User: An isoleucine on the target, a DUF1018 domain-containing protein from Elizabethkingia, meets two helices of a 90-residue minibinder.

The target sequence is: MKPQDELKAVFSHRNPIEIACIISGFTAHRTTMIEELTEKEVQDLLNIYKLKQVEKKKDLQQDEKACKSLRSKILAIAEKEGLKEPNSWEKFNDWMLHSSTLKKSLNKYNLSELKQLLKQMHALKTNNRKSAAKPMTAAWWKKGFENINLN

The starting binder is: MTKEEAVKKLRRNLRTVIEIYKQNRNSGNSREIRRNFFSLLFRLMKSELREGVMSVRELIEILTSVADDEDLQKGLKKFIKKFRREFENQ

The predicted pose of the binder on its target:
Amino acid sequence: MKPQDELKAVFSHRNPIEIACIISGFTAHRTTMIEELTEKEVQDLLNIYKLKQVEKKKDLQQDEKACKSLRSKILAIAEKEGLKEPNSWEKFNDWMLHSSTLKKSLNKYNLSELKQLLKQMHALKTNNRKSAAKPMTAAWWKKGFENINLN
Amino acid sequence: MTKEEAVKKLRRNLRTVIEIYKQNRNSGNSREIRRNFFSLLFRLMKSELREGVMSVRELIEILTSVADDEDLQKGLKKFIKKFRREFENQ
Repeated sequence: MKPQDELKAVFSHRNPIEIACIISGFTAHRTTMIEELTEKEVQDLLNIYKLKQVEKKKDLQQDEKACKSLRSKILAIAEKEGLKEPNSWEKFNDWMLHSSTLKKSLNKYNLSELKQLLKQMHALKTNNRKSAAKPMTAAWWKKGFENINLN
Repeated sequence: MTKEEAVKKLRRNLRTVIEIYKQNRNSGNSREIRRNFFSLLFRLMKSELREGVMSVRELIEILTSVADDEDLQKGLKKFIKKFRREFENQ
């Protein structure tokens, strides 16, 4: 593979204006096009951005592990709180689409969104325990139980 | 570098950047692309101004000569006003 083609591949996930910004800045505004770089400039950019690509790949792998952990925690709470049945996804997927923080399927949440969703799940767990702990609500006190007020 | 060479260089770089912008302005990253586009225009023109070969007026003339798109011309009016304000009193 020619070094210039390799550099294009290294930049393949960047938008073209961002690429032009990089080339222009690197060449002290001589050019905005990869095709006008000298061989040395191409090699220098490859060295710089290959290192950045490796670092980004490590970060993505760490993020995927964190996402898997957060999804597992969210599912555990959902099963415990009755939002998901052990052998069925239908009830949980319905809840995710209509009631979750961003109203989309669990697999479409990124790391930051999963952290917020976990907070929602913990709040739901806390509210369910509070409901179970208070004197029976009107629905549970059909038998004449008094809903005793606090002073 | 001669003035003629500097004008050809800037015109080519501005044309290239404008063409890239026109091809990408409706993508999912349109706000970031627009910000980077005007930042790059600013840097290209500032670099040529610092070379001392062209005036602010000449730089603006080159930019407007390569801009052929009505929506781009609206954005360029604001950019040109900012560029003049920044550098014309220097």

How does the binder sit around that residue, I17?

Model: Its first two helices cover target P16 to C21 and reach the loop containing H29 to M33. All structures and outcomes here are computed, and none is confirmed by experiment.

User: Binder Y21 grazes target I17, E32 lies near the like-charged target E18, and I33 rests on target N15. What's the predicted verdict on Y21P, E32D and I33T together?

Model: Unfavorable: weaker predicted binding, so the start remains the running best. The variant has no reliable pose. Proline may disrupt the first helix, but no replacement is tested alone.

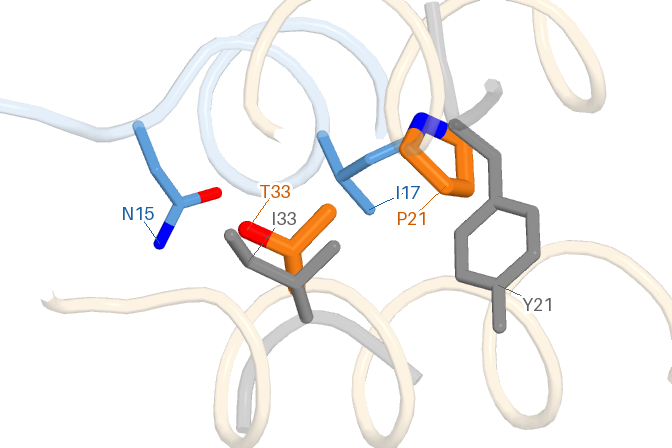
Y21P and I33T overlaid on the earlier pose near target N15 and I17, with old side chains gray, new ones orange and target residues blue. The close-ups each come from a single predicted structure, whose polar contacts are dashed; the text counts only contacts that most of the models share.

User: Binder R12 forms a salt bridge with target E36. Would you expect R12K to give a stronger or weaker binder?

Model: Stronger, as modelled, and R12K joins the running best. Lysine keeps the positive charge and the same bridge, so the contacts don't explain the gain.

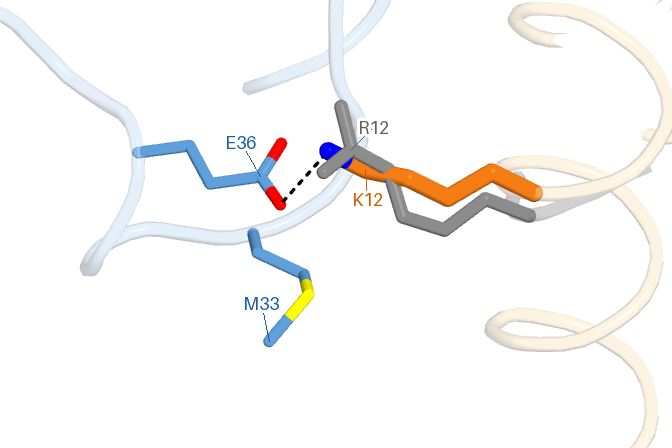
R12K beside target M33 and E36.

User: Binder L40, on the second helix, lies against target A20 and C21. After L40V, is binding predicted to be more or less avid?

Model: Far less avid, it seems, and leucine stays. No convincing pose emerges. Valine may be too short to reach this nonpolar patch, and it suits helices less well.

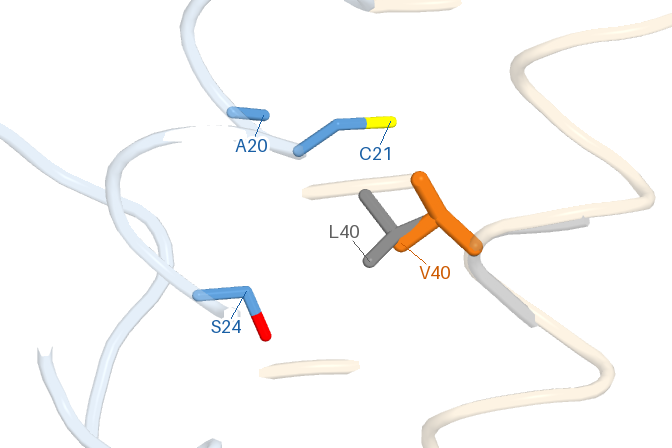
L40V overlaid on the earlier pose near target A20, C21 and S24.

User: Indicate whether L40Y, at that same contact, raises, lowers or preserves predicted binding.

Model: It lowers predicted binding sharply and is dropped. Placement is again uncertain. Tyrosine may be too bulky, suggesting that shape matters here as well as hydrophobicity.

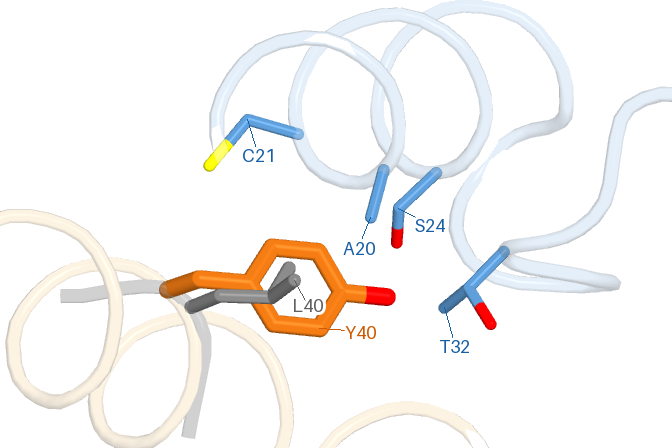
L40Y overlaid on the earlier pose near target A20, C21, S24 and T32.

User: Binder E32 is near target E18, L40 on A20 and C21, and R43 on H29. What's the computed verdict on E32D, L40Q and R43V?

Model: Very unfavorable: much weaker predicted binding, with no dependable pose, so none is kept. Polar glutamine on a nonpolar patch is a plausible cause, though the others may contribute.

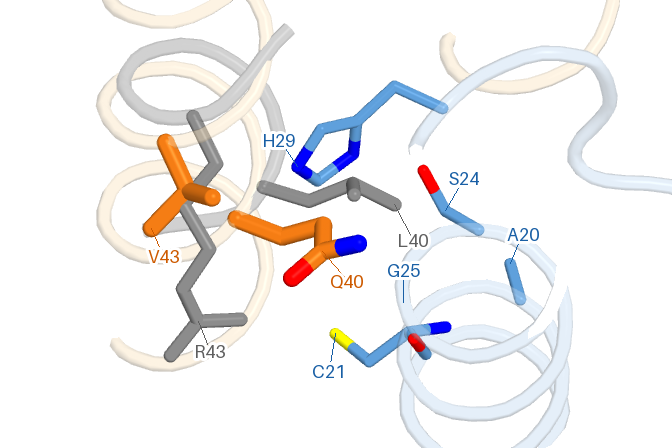
L40Q and R43V overlaid on the earlier pose near target A20, C21, S24 and H29.

User: Would E32S alone, replacing the binder's acid near target E18, make a stronger or weaker binder in the model?

Model: Neither; predicted binding is comparable, and E32 stays. Serine only brushes target N15. Removing the repulsion apparently offers little by itself.

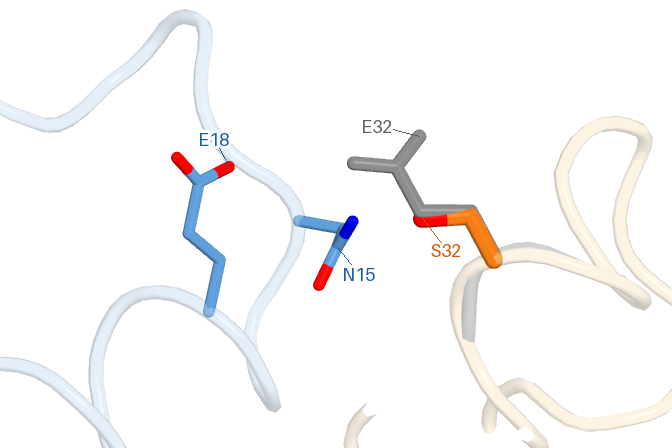
E32S near target N15 and E18.

User: Binder K9 contacts target R30, V17 contacts T32, and F37 skims I17. After K9M, V17T and F37W, is modelled binding more or less avid?

Model: Much less avid, by prediction, and the running best stands. Without a trustworthy pose the cause is unclear: threonine adds polarity at a packing contact, while tryptophan might crowd target I17.

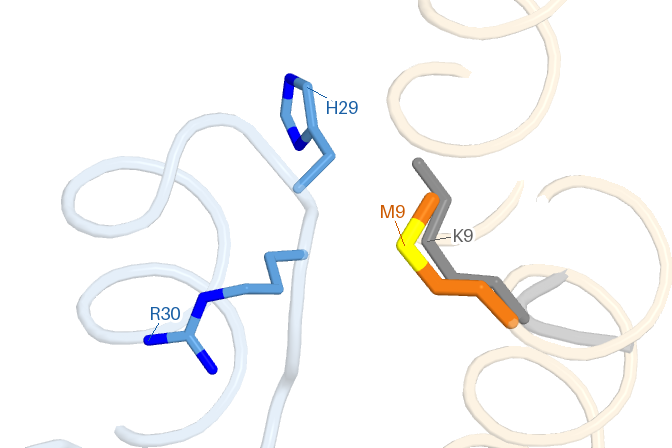
K9M overlaid on the earlier pose near target H29 and R30.

User: Binder T16 leans on target M33. Does T16H raise, lower or preserve predicted binding?

Model: It raises predicted binding greatly and enters the running best. Histidine retains M33 while also touching and hydrogen bonding to target T32. Binder K12 gains M33, and N13 gains T31 and a hydrogen bond to the T32 backbone, though L44 loses H29. A ring that both packs and hydrogen bonds probably seats the first helix better against this loop.

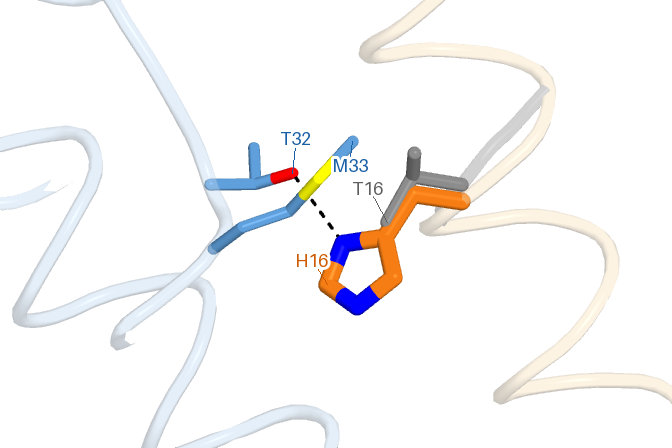
T16H beside target T32 and M33.

User: Binder N13 hydrogen bonds to the target backbone at R30 and T32, I20 covers P16 and I17, and E32 remains near E18. What's the predicted verdict on N13D, I20V and E32K?

Model: Strongly unfavorable: far weaker predicted binding, so all are discarded. D13 still touches target T32 but loses T31 and both hydrogen bonds. V20 keeps its partners, K32 hardly reaches E18, and binder K9 gains a hydrogen bond to the target's H29 backbone. Aspartate lacks asparagine's side-chain donor, making N13D the likeliest cause, though it isn't isolated.

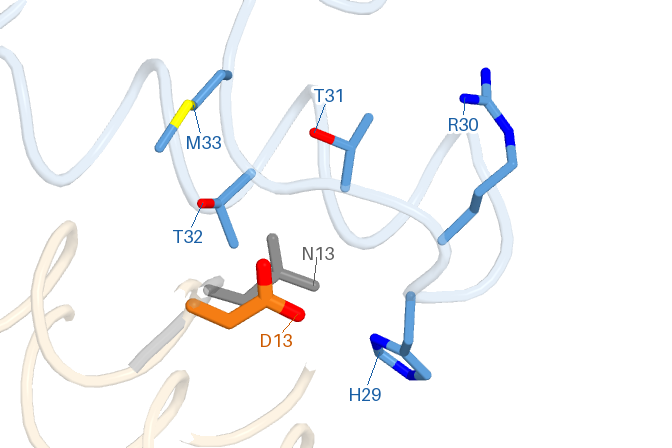
N13D beside the target loop from H29 to M33.

User: Binder E32 faces target E18, N36 touches I17, and R43 touches H29. Would you expect a stronger or weaker binder with E32R, N36L and R43A?

Model: Stronger, in the prediction, and all three join the running best. R32 forms a salt bridge with target E18, L36 packs against E18 and C21, and A43 barely reaches H29. Binder Y21 and I33 gain contact with I17, and L44 regains H29. Charge pairing and extra nonpolar packing may both help, but their shares are unknown.

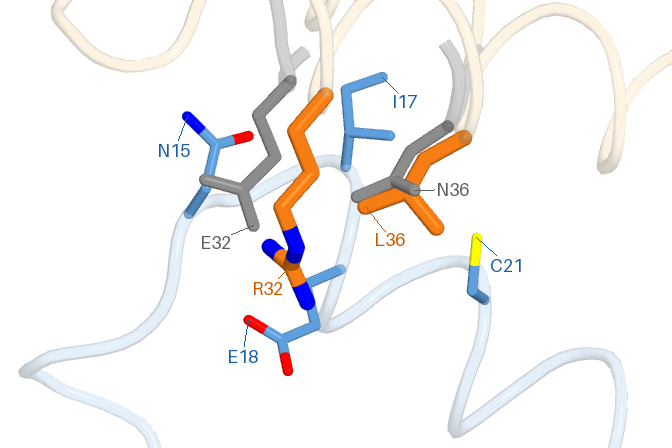
N36L and E32R near target N15, I17, E18 and C21.

User: Binder H16 engages target T32 and M33, I33 touches N15 and I17, and F37 touches I17. After H16S, I33N and F37I, is predicted binding more or less avid?

Model: Far less avid, it appears, so none carries forward. S16 retains only target M33, and binder N13 loses its bond to the T32 backbone. N33 hydrogen bonds to N15, and both N33 and I37 touch I17. Binder L36 shifts from E18 to I17, which Y21 leaves. Losing histidine probably matters, given T16H, but the other replacements may share the cost.

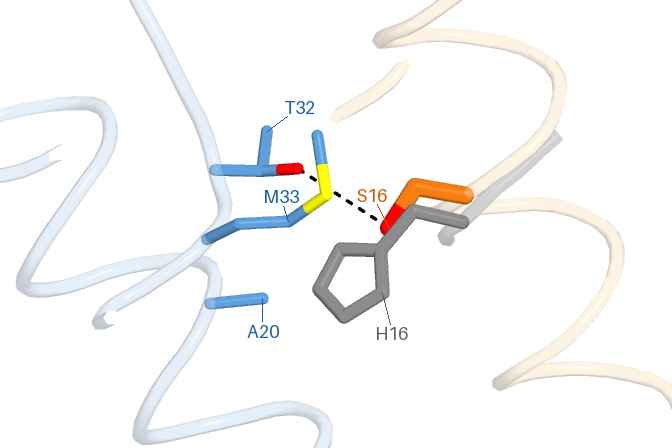
H16S near target A20, T32 and M33.

User: Binder L40 still sits on target A20 and C21. Indicate whether L40K raises, lowers or preserves modelled binding.

Model: It lowers modelled binding substantially, and leucine remains. Lysine keeps target C21 and touches and hydrogen bonds to S24, but leaves A20. Binder L36 gains I17, while Y21 loses I17 and L44 loses H29. The new bond apparently cannot replace leucine's nonpolar fit.

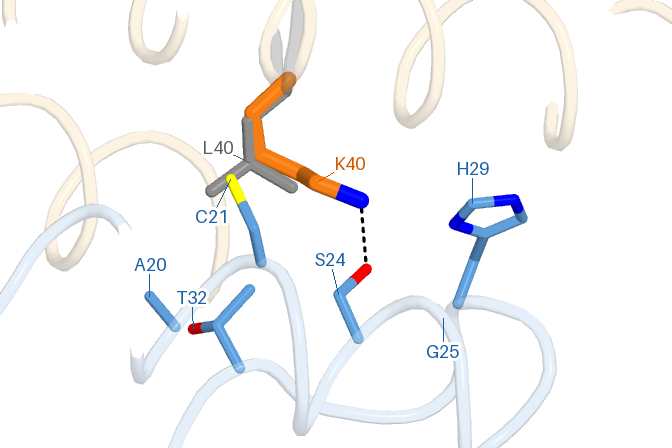
L40K near target A20, C21, S24 and H29.

User: Binder M1 and D68, in loops, and S65, on the third helix, make no lasting target contact. What's the computed verdict on M1S, S65E and D68G?

Model: Indifferent: no real change in predicted binding, and the running best holds. The new residues also stay off the target, which probably explains it.

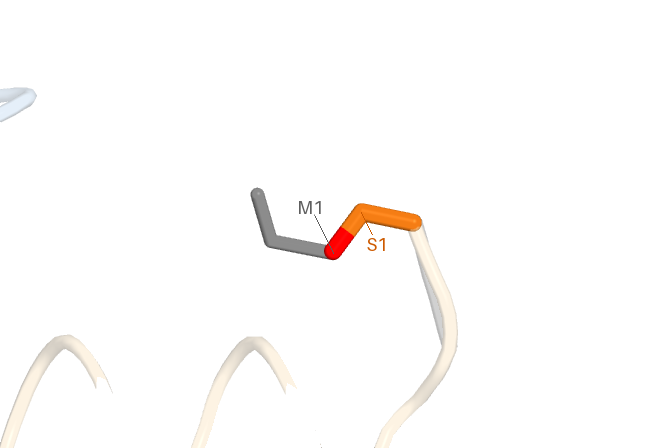
M1S, with no target residue close enough to draw.

User: Binder I20 covers target P16 and I17, while S30 and N89 have no stable target contact. Would I20L, S30P and N89G give a stronger or weaker predicted binder?

Model: Neither; it is modelled as comparable and isn't adopted. Similarly sized leucine covers the same pair, and P30 and G89 remain uninvolved. Binder Y21 and I33 lose I17 at little apparent cost.

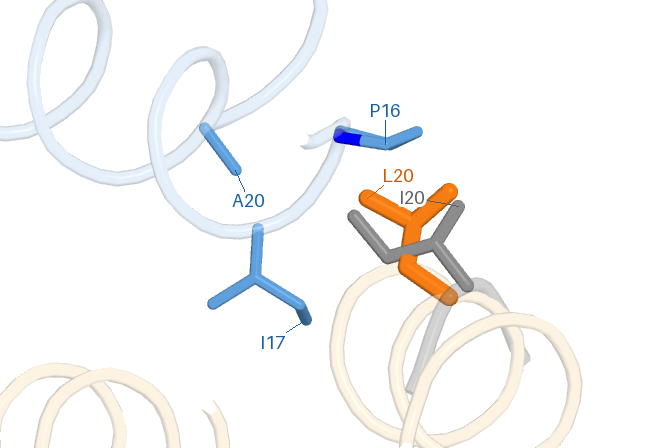
I20L beside target P16, I17 and A20.

User: Now pair I20L, at that P16 and I17 contact, with E19R and F38L, binder positions without consistent target contacts. Is binding expected to be more or less avid?

Model: Apparently neither; predicted binding looks unchanged, and none is kept. L20 holds both partners, R19 and L38 gain none, and binder I33 loses I17. Position 20 seems to accept either isomer.

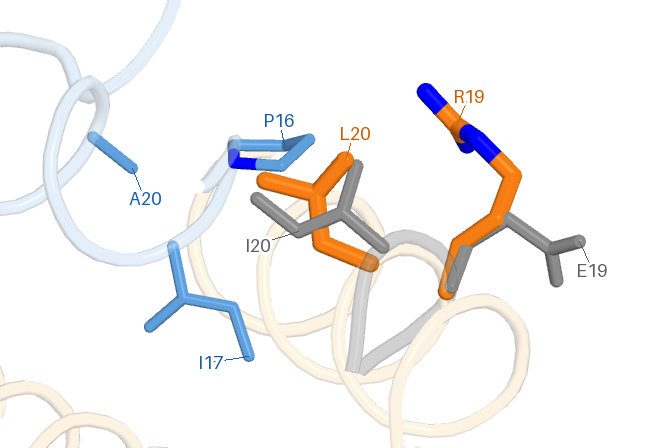
I20L and E19R near target P16, I17 and A20.

User: Which design comes out best, and what does this target want?

Model: The best carries R12K, T16H, E32R, N36L and R43A, with a confidently modelled interface and far stronger predicted binding than the start.

Its sequence is: MTKEEAVKKLRKNLRHVIEIYKQNRNSGNSRRIRRLFFSLLFALMKSELREGVMSVRELIEILTSVADDEDLQKGLKKFIKKFRREFENQ

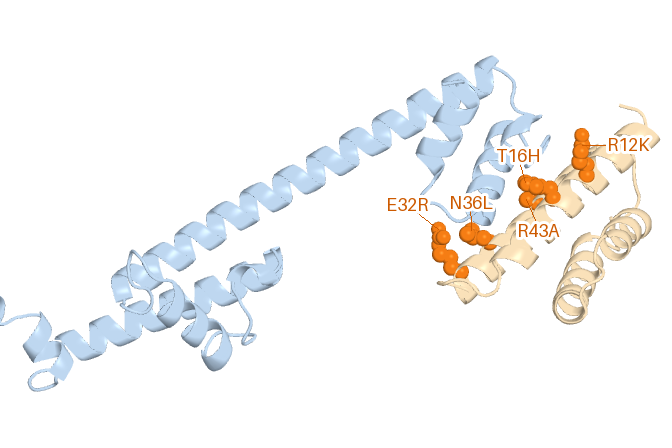
The final complex, with the target pale blue, the binder pale orange and side chains differing from the start as orange spheres.

On the first helix, the predictions favor lysine at binder position 12 opposite target E36, histidine at 16 against T32 and M33, and probably asparagine at 13 to hydrogen bond to the loop backbone. Isoleucine or leucine at 20 covers target P16 and I17.

On the second, they favor leucine at 40 over target A20 and C21, with I33 and F37 retained around I17. Arginine at 32 opposite E18, leucine at 36 and alanine at 43 are favored as a set.

Above all, the predictions argue against smaller, bulkier or charged side chains at binder position 40 and, less conclusively, against giving up the hydrogen bonds made by N13 and H16.